# Side-chain requirements of a minibinder interface with a pyridoxamine 5'-phosphate oxidase family protein

The site on this target, a pyridoxamine 5'-phosphate oxidase family protein from Thermoplasmata, mixes nonpolar isoleucine, proline and methionine side chains with charged and polar groups. A binder must cover the nonpolar surface while leaving the polar groups either solvated or paired.

Target sequence: MATIPANVIEKLNAPGTVKVLATADKAGQPHAIVCGSIISPSPDKMVVGEVLMHKSAANMAENPKATFMIAAGMEAYEIDVKNPVRVTEGPMLDAMNKEMEAIHLHANALWVFDVDAVYDQGANPKAGTKIA

Starting design, an 80-residue helical minibinder: MSEEEYKKFYKKLRKKAVKFLRKTYKKYGVKDIDKELKKTLKKMASKENEEFLRTQLKVKKKVGKISRLAFHIFLAYLME

The predicted pose of the binder on its target:
Amino acid sequence: MATIPANVIEKLNAPGTVKVLATADKAGQPHAIVCGSIISPSPDKMVVGEVLMHKSAANMAENPKATFMIAAGMEAYEIDVKNPVRVTEGPMLDAMNKEMEAIHLHANALWVFDVDAVYDQGANPKAGTKIA
Amino acid sequence: MSEEEYKKFYKKLRKKAVKFLRKTYKKYGVKDIDKELKKTLKKMASKENEEFLRTQLKVKKKVGKISRLAFHIFLAYLME
């Protein structure tokens, strides 16, 4: 089990950080979306809200591996995750939807992942380095 | 960051956590809200979660606020 370093958590929570979820079907066809509902509730977990999500949700239901990419300026981090669990009720989903109401959106579920690895992928000579 | 800064920040967060947790436990019909509240606040105060909360203070100092969504999802996760 891997944990997300504090500096990556800081970037994940910063305004203006672009957040991407990458998934793939069983055949390996990648699919990527920009999603603002990406949250880390603890250093070993990632959560994303299922908002207007179709292909990504289908992929997560059949492929246990996914990746989050977060980027701001010259910094970027890859957060590899596994074992998505779809959560269709409860206080995490309620909290997500309370925030989504403000922008007239609705999450049908949350997807909860274990963190598997973290890589520095910024525009620097050490890009590709595993940092967790 | 000074320990005094963190303690002040934590005190404010704890008040917000209590409000959120009581409201949430009531919504879900929890029989002994005070018992569950104590359990979850103990988790929030643990060394395990301290680094996460110190990171939230760093974000607040840089940008003036913490993510309410991230904090509420964190609290909801601790309820499990």

All structures and outcomes are computed rather than measured. Each trial changes the best design so far, and every change is on the binder.

## Helices 1 and 4 around target P91

In trial 1, Y28→Q with A76→D greatly decreases predicted affinity relative to the starting design. Binder Y28 originally lies against target G90 and P91 and hydrogen-bonds to the G90 backbone and D94, while binder A76 meets target P91 and M92. The variant cannot be placed reliably. Losing the ring and bringing a carboxylate to a nonpolar surface are both plausible causes.

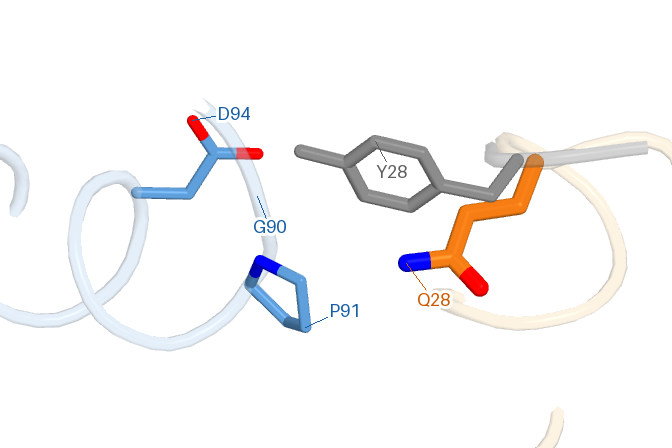
Y28→Q, overlaid on the earlier pose, with the old side chain gray, the new one orange and target G90, P91 and D94 blue. Here and below, any dashes link polar atoms that lie close in one sampled model; a bond that most other predictions lack is treated as absent in the text.

Trial 2 makes A76→S alone and yields a weaker predicted binder. Serine still touches target P91 and M92 and adds a hydrogen bond to the P91 backbone. Elsewhere, binder T55 leaves target E10, and binder K23 no longer lies near target K98. The new bond probably does not repay the cost of desolvating a hydroxyl here.

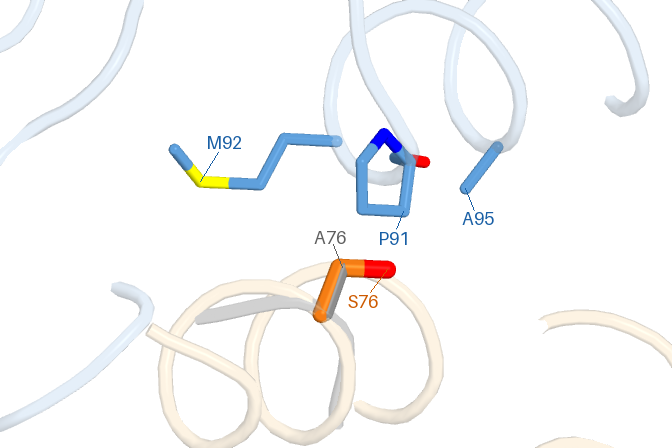
A76→S beside target P91, M92 and A95.

With K27→E and Y28→K in trial 3, modelled affinity diminishes. No dependable binding geometry emerges. Binder K27 normally forms a salt bridge with target D94, which glutamate would repel, and lysine cannot reproduce the flat face that tyrosine offers target G90 and P91. Either change could account for the loss.

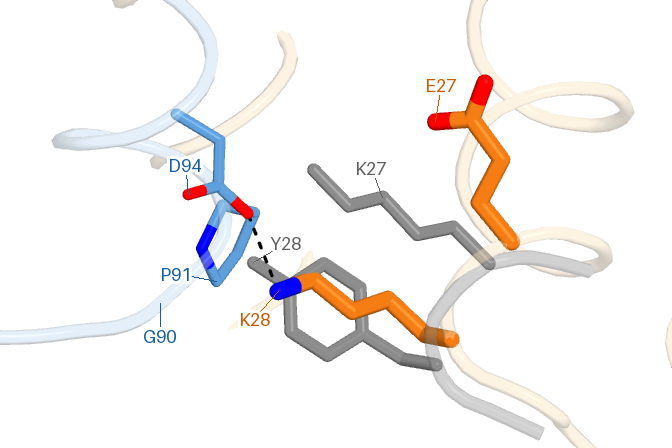
Y28→K and K27→E near target G90, P91 and D94.

Trial 4 combines Y28→S with F74→A, and predicted affinity decreases. The variant's placement is uncertain. Binder F74 only grazes target P41 beforehand, so losing the tyrosine contacts is the more direct explanation, although removing a phenylalanine could also loosen the binder's own fold.

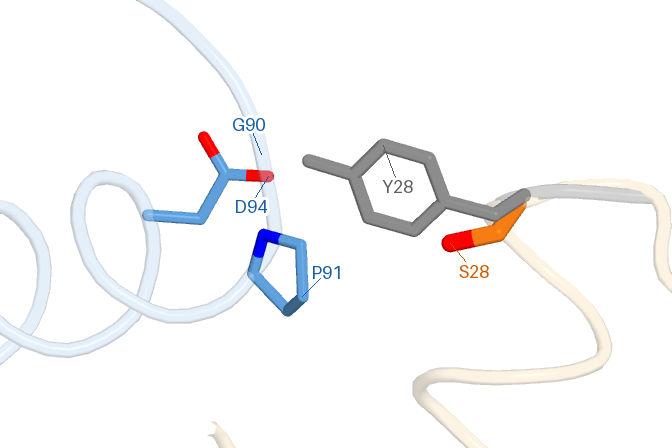
Y28→S near target G90, P91 and D94.

## Helices 2 to 4 and the surface around target N13

The trial 5 variant, T40→L with Q56→M, is predicted to be a much weaker binder. Binder T40, in helix 2, has no persistent target contact, and binder Q56 only brushes target I9 and N13. The variant has no reliable pose, and these sparse contacts do not explain the loss.

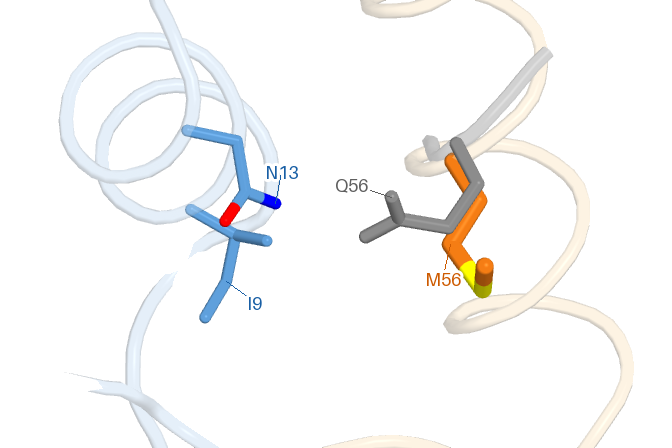
Q56→M, overlaid on the earlier pose, near target I9 and N13.

With V63→T and A70→K in trial 6, predicted affinity is roughly retained. Threonine, similar in shape to valine, keeps the contact with target P15. Lysine preserves alanine's contact with target I39 and reaches N13, but approaches the positive charge of target K19. Binder F52 also gains target S42. Added packing and repulsion may offset each other, and neither change is kept.

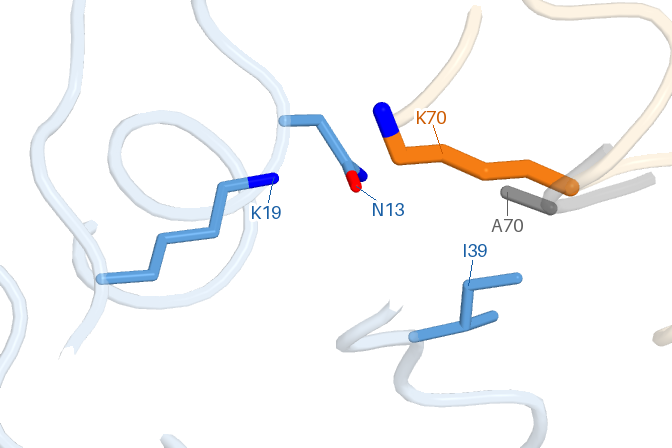
A70→K among target N13, K19 and I39.

## The C-terminus and the surface between target I39 and M92

In trial 7, E80→M increases predicted affinity. The terminal glutamate scarcely reaches target M92, whereas methionine settles against it. A flexible nonpolar side chain probably suits this neighbour better than a carboxylate, which prefers water. Although binder F52 loses its contact with target I9, this becomes the best design so far, and M80 is carried forward.

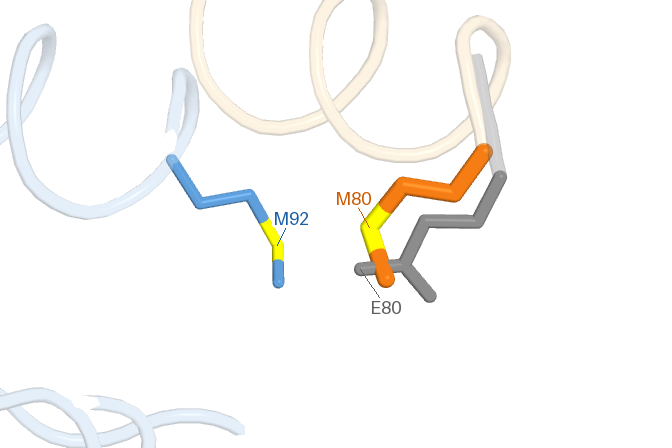
E80→M beside target M92.

As a variant of that design, A70→R with M79→F in trial 8 is a weaker predicted binder. Arginine keeps the contact with target I39 and adds packing and a hydrogen bond to N13, while phenylalanine replaces methionine against target P91. Binder F52, I73 and M80 also gain contacts, so the contacts alone do not explain the decline.

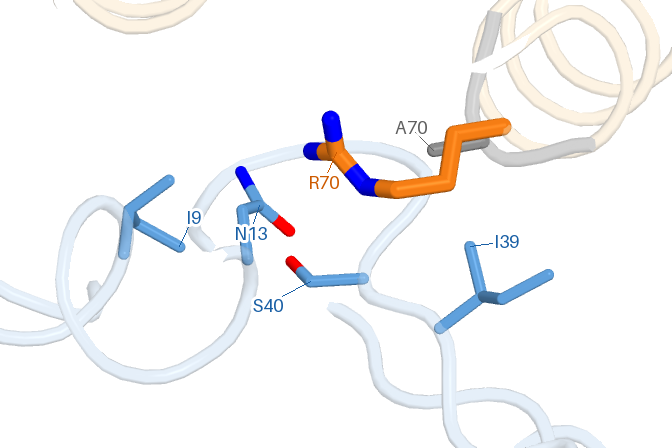
A70→R with target I9, N13, I39 and S40.

With L69→I and I73→W in trial 9, computed affinity falls sharply. Beforehand, binder L69 rests on target I39, M96 and E99, and binder I73 on target I39 and M92. No reliable arrangement is found afterwards. The rigid indole may not fit the space at position 73, although the altered branching at 69 could contribute.

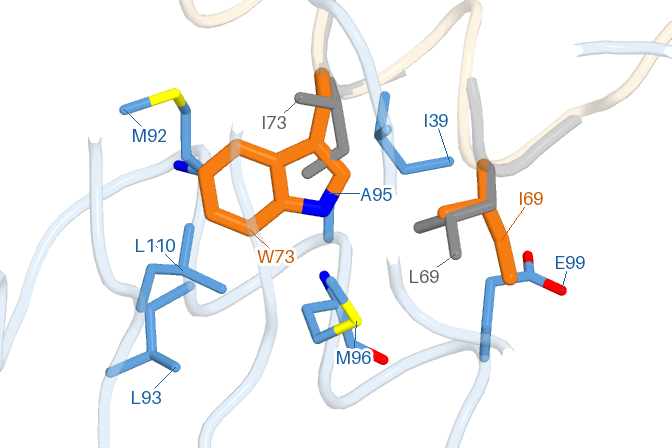
I73→W and L69→I, overlaid on the earlier pose, near target I39, M92, M96, E99 and L110.

Trial 10 pairs Y28→D with A70→V, and predicted affinity decreases. Valine retains the contact with target I39, and binder F52 regains target I9. Aspartate, however, keeps none of tyrosine's interactions with target G90, P91 and D94. That loss is the likelier cause, perhaps compounded by repulsion from D94.

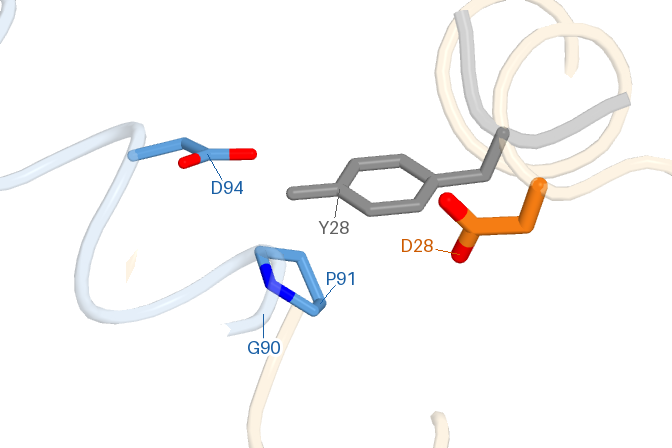
Y28→D near target G90, P91 and D94.

## Helix 3 and the acidic rim

Trial 11 introduces V63→L, giving a binder predicted to be about equally effective. Leucine exchanges valine's contact with target P15 for N13 and A14. Binder I73 and F74 replace Y77 against target P41, and binder A70 leaves target I39. Packing seems to be redistributed without net benefit, and V63 stays.

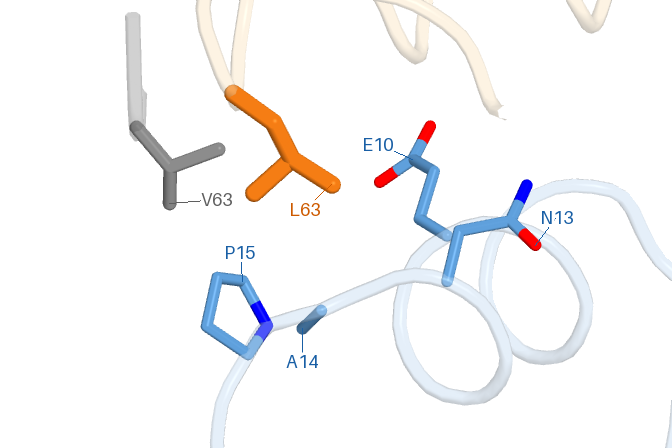
V63→L beside target E10, N13, A14 and P15.

With K58→Q and R68→Q in trial 12, modelled affinity diminishes. Binder position 58 only skims the target near E10 with either side chain. At position 68, glutamine gives up arginine's salt bridge with target E99 and finds no lasting replacement. This lost charge pair probably matters more, although helix 4 also repacks, with binder Y77 leaving target P41 and K45.

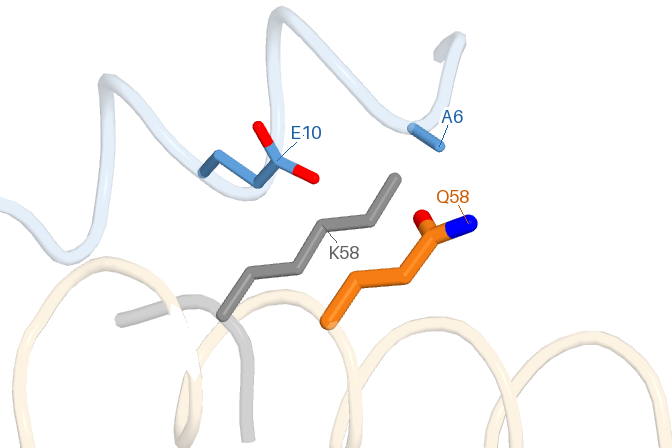
K58→Q near target A6 and E10.

In trial 13, K62→R with A76→R greatly decreases predicted affinity. The complex cannot be modelled with confidence. Arginine at 62 could in principle preserve lysine's salt bridge with target E10. At 76, it puts a long charged group where a methyl meets target P91 and M92, making crowding there the more plausible cause.

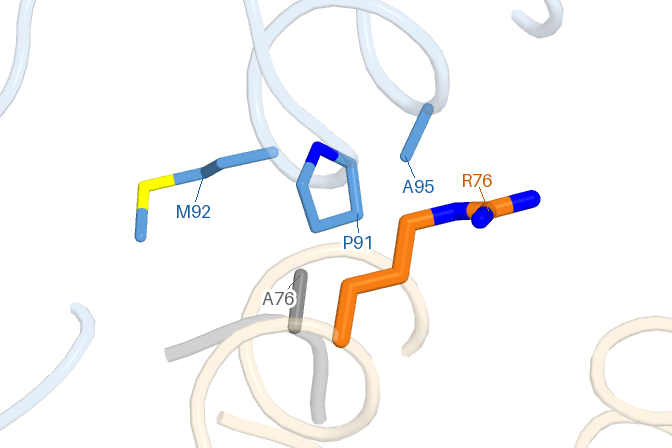
A76→R beside target P91, M92 and A95.

## Helices 3 and 4 on either side of target residues 39 to 43

The trial 14 variant, A76→K with Y77→Q, is a much weaker predicted binder. It has no well-defined pose. Lysine again brings bulk and charge to target P91 and M92, while glutamine removes a ring that covers target P41, S42, K45 and M92. The result fits a need for a small nonpolar residue at 76 but does not separate the changes.

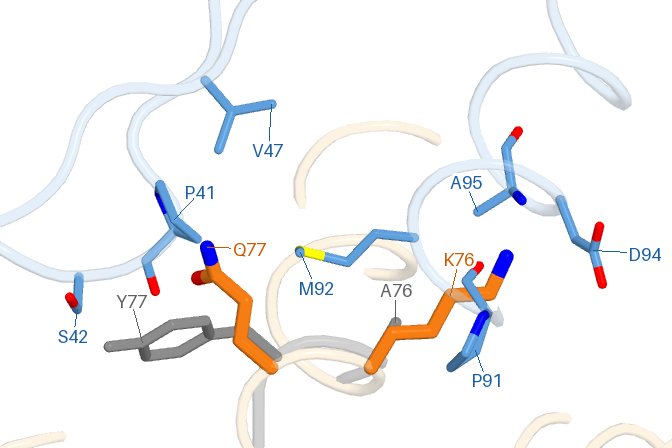
Y77→Q and A76→K, overlaid on the earlier pose, near target P41, S42, P91 and M92.

With K62→N in trial 15, predicted affinity is essentially retained. Asparagine loses the salt bridge with target E10 and makes no stable contact, while binder F52 and V59 gain target I9 and A14, respectively. The bridge may be worth little, or the new packing may compensate. The change is not kept.

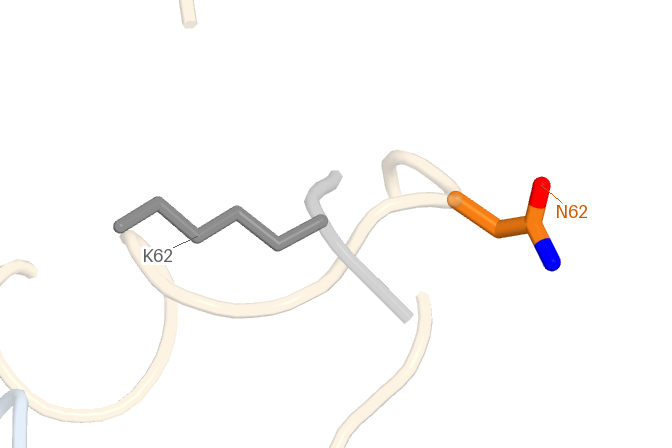
K62→N, with the old binder overlaid on the new pose and no target residue close enough to draw.

Trial 16 combines L69→Q with Y77→N, and computed affinity approximately matches that of the best design so far. Glutamine keeps leucine's contacts with target I39, M96 and E99 and hydrogen-bonds to the M96 backbone. Asparagine loses target K45 but still touches P41 and M92 and hydrogen-bonds to S42. Binder Q56 also gains a hydrogen bond to target N13. These amides may be tolerated because they find partners, but neither change is carried forward.

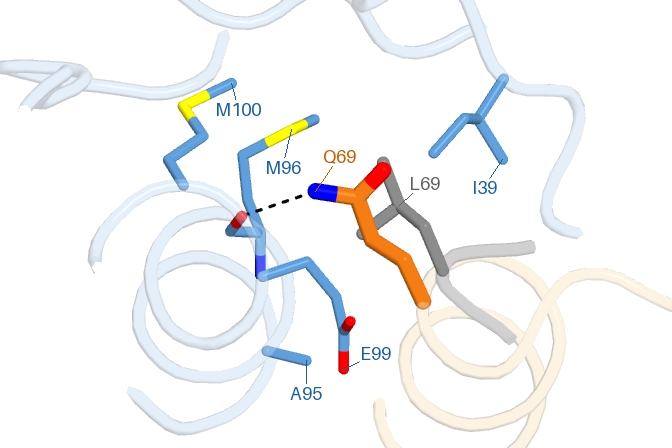
L69→Q among target I39, A95, M96, E99 and M100.

Trial 17 makes I73→F alone and yields a far weaker predicted binder. Isoleucine sits against target I39 and M92, whereas the phenylalanine variant cannot be positioned reliably. Together with trial 9, this suggests that a broad, rigid ring fits this space poorly.

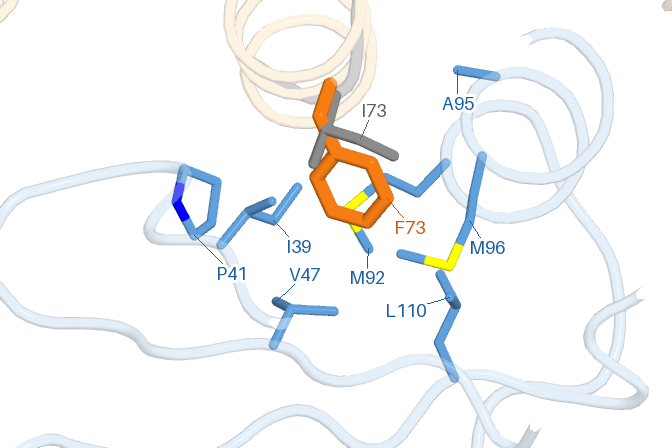
I73→F near target I39, M92, M96 and L110.

With T55→I and A70→Q in trial 18, predicted affinity improves. Threonine contacts target I9 and E10, whereas isoleucine lies on the nonpolar pair A6 and I9. Glutamine keeps the contact with target I39 and adds a hydrogen bond to the S40 backbone. Binder F52, R68 and I73 gain packing against target I9, E99 and M96, respectively. Better nonpolar matching and the new bond may both help, and both changes are carried forward.

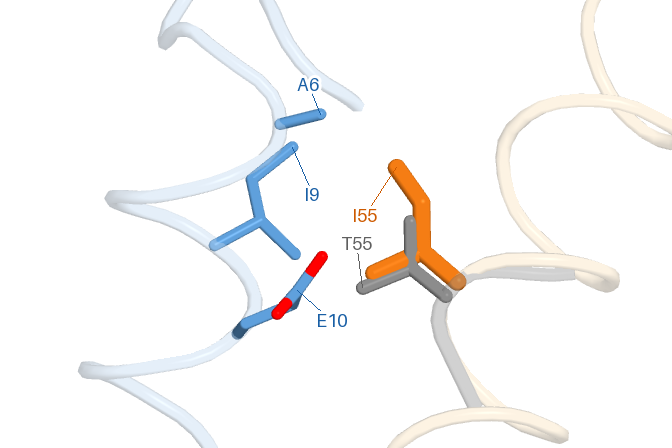
T55→I beside target A6, I9 and E10.

In trial 19, Q56→M with I73→M increases predicted affinity over the best design so far. Binder M56 turns a glancing approach to target N13 into a packing contact. Binder M73 retains target I39, M92 and M96 and extends to L110, suggesting that a flexible, unbranched chain fits where rings do not. Binder Q70 shifts its packing from target I39 to N13. Both changes are kept, but neither can be credited alone. Q56→M also occurs in trial 5, so that loss may reflect T40→L or the different background.

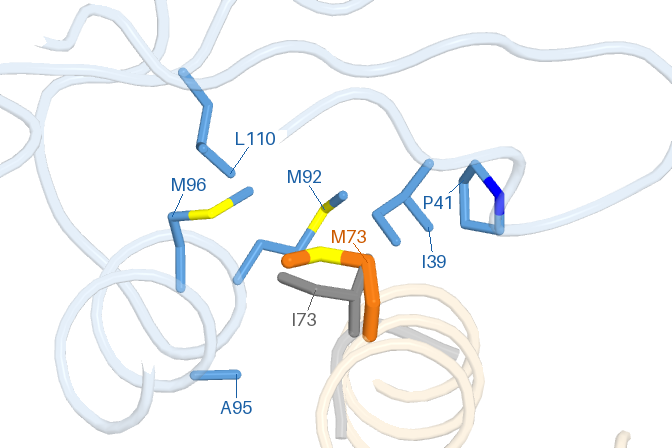
I73→M among target I39, M92, M96 and L110.

## The complete interface

The best design overall carries T55→I, Q56→M, A70→Q, I73→M and E80→M. Its interface is modelled with confidence, and it is predicted to bind far better than the starting design.

Final sequence: MSEEEYKKFYKKLRKKAVKFLRKTYKKYGVKDIDKELKKTLKKMASKENEEFLRIMLKVKKKVGKISRLQFHMFLAYLMM

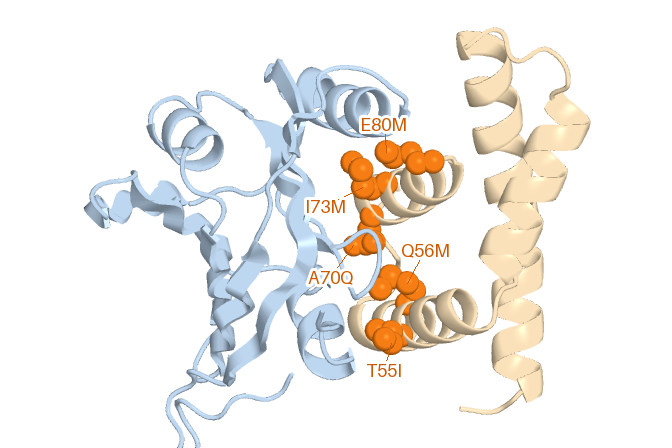
The final complex, with the target pale blue, the binder pale orange and side chains that differ from the start as orange spheres.

The predictions favor a nonpolar centre built on binder helix 4, with methionine at 73 reaching among target I39, M92, M96 and L110, alanine at 76 against target P91 and M92, and methionine at the terminal position 80 beside M92. Around it, they favor binder Y28 on target G90, P91 and D94, and positive charges at binder 27 and 68 facing target D94 and E99. They also favor nonpolar side chains at binder 55 and 56, and glutamine at 70 bonding to the target S40 backbone. Apart from those at 76 and 80, these preferences rest on paired changes.

Binder positions 62 and 63 appear permissive, and 69 and 77 together accept amides that find hydrogen-bond partners. The predictions argue against aromatic rings at binder 73, larger or polar side chains at 76, and replacing the tyrosine at 28.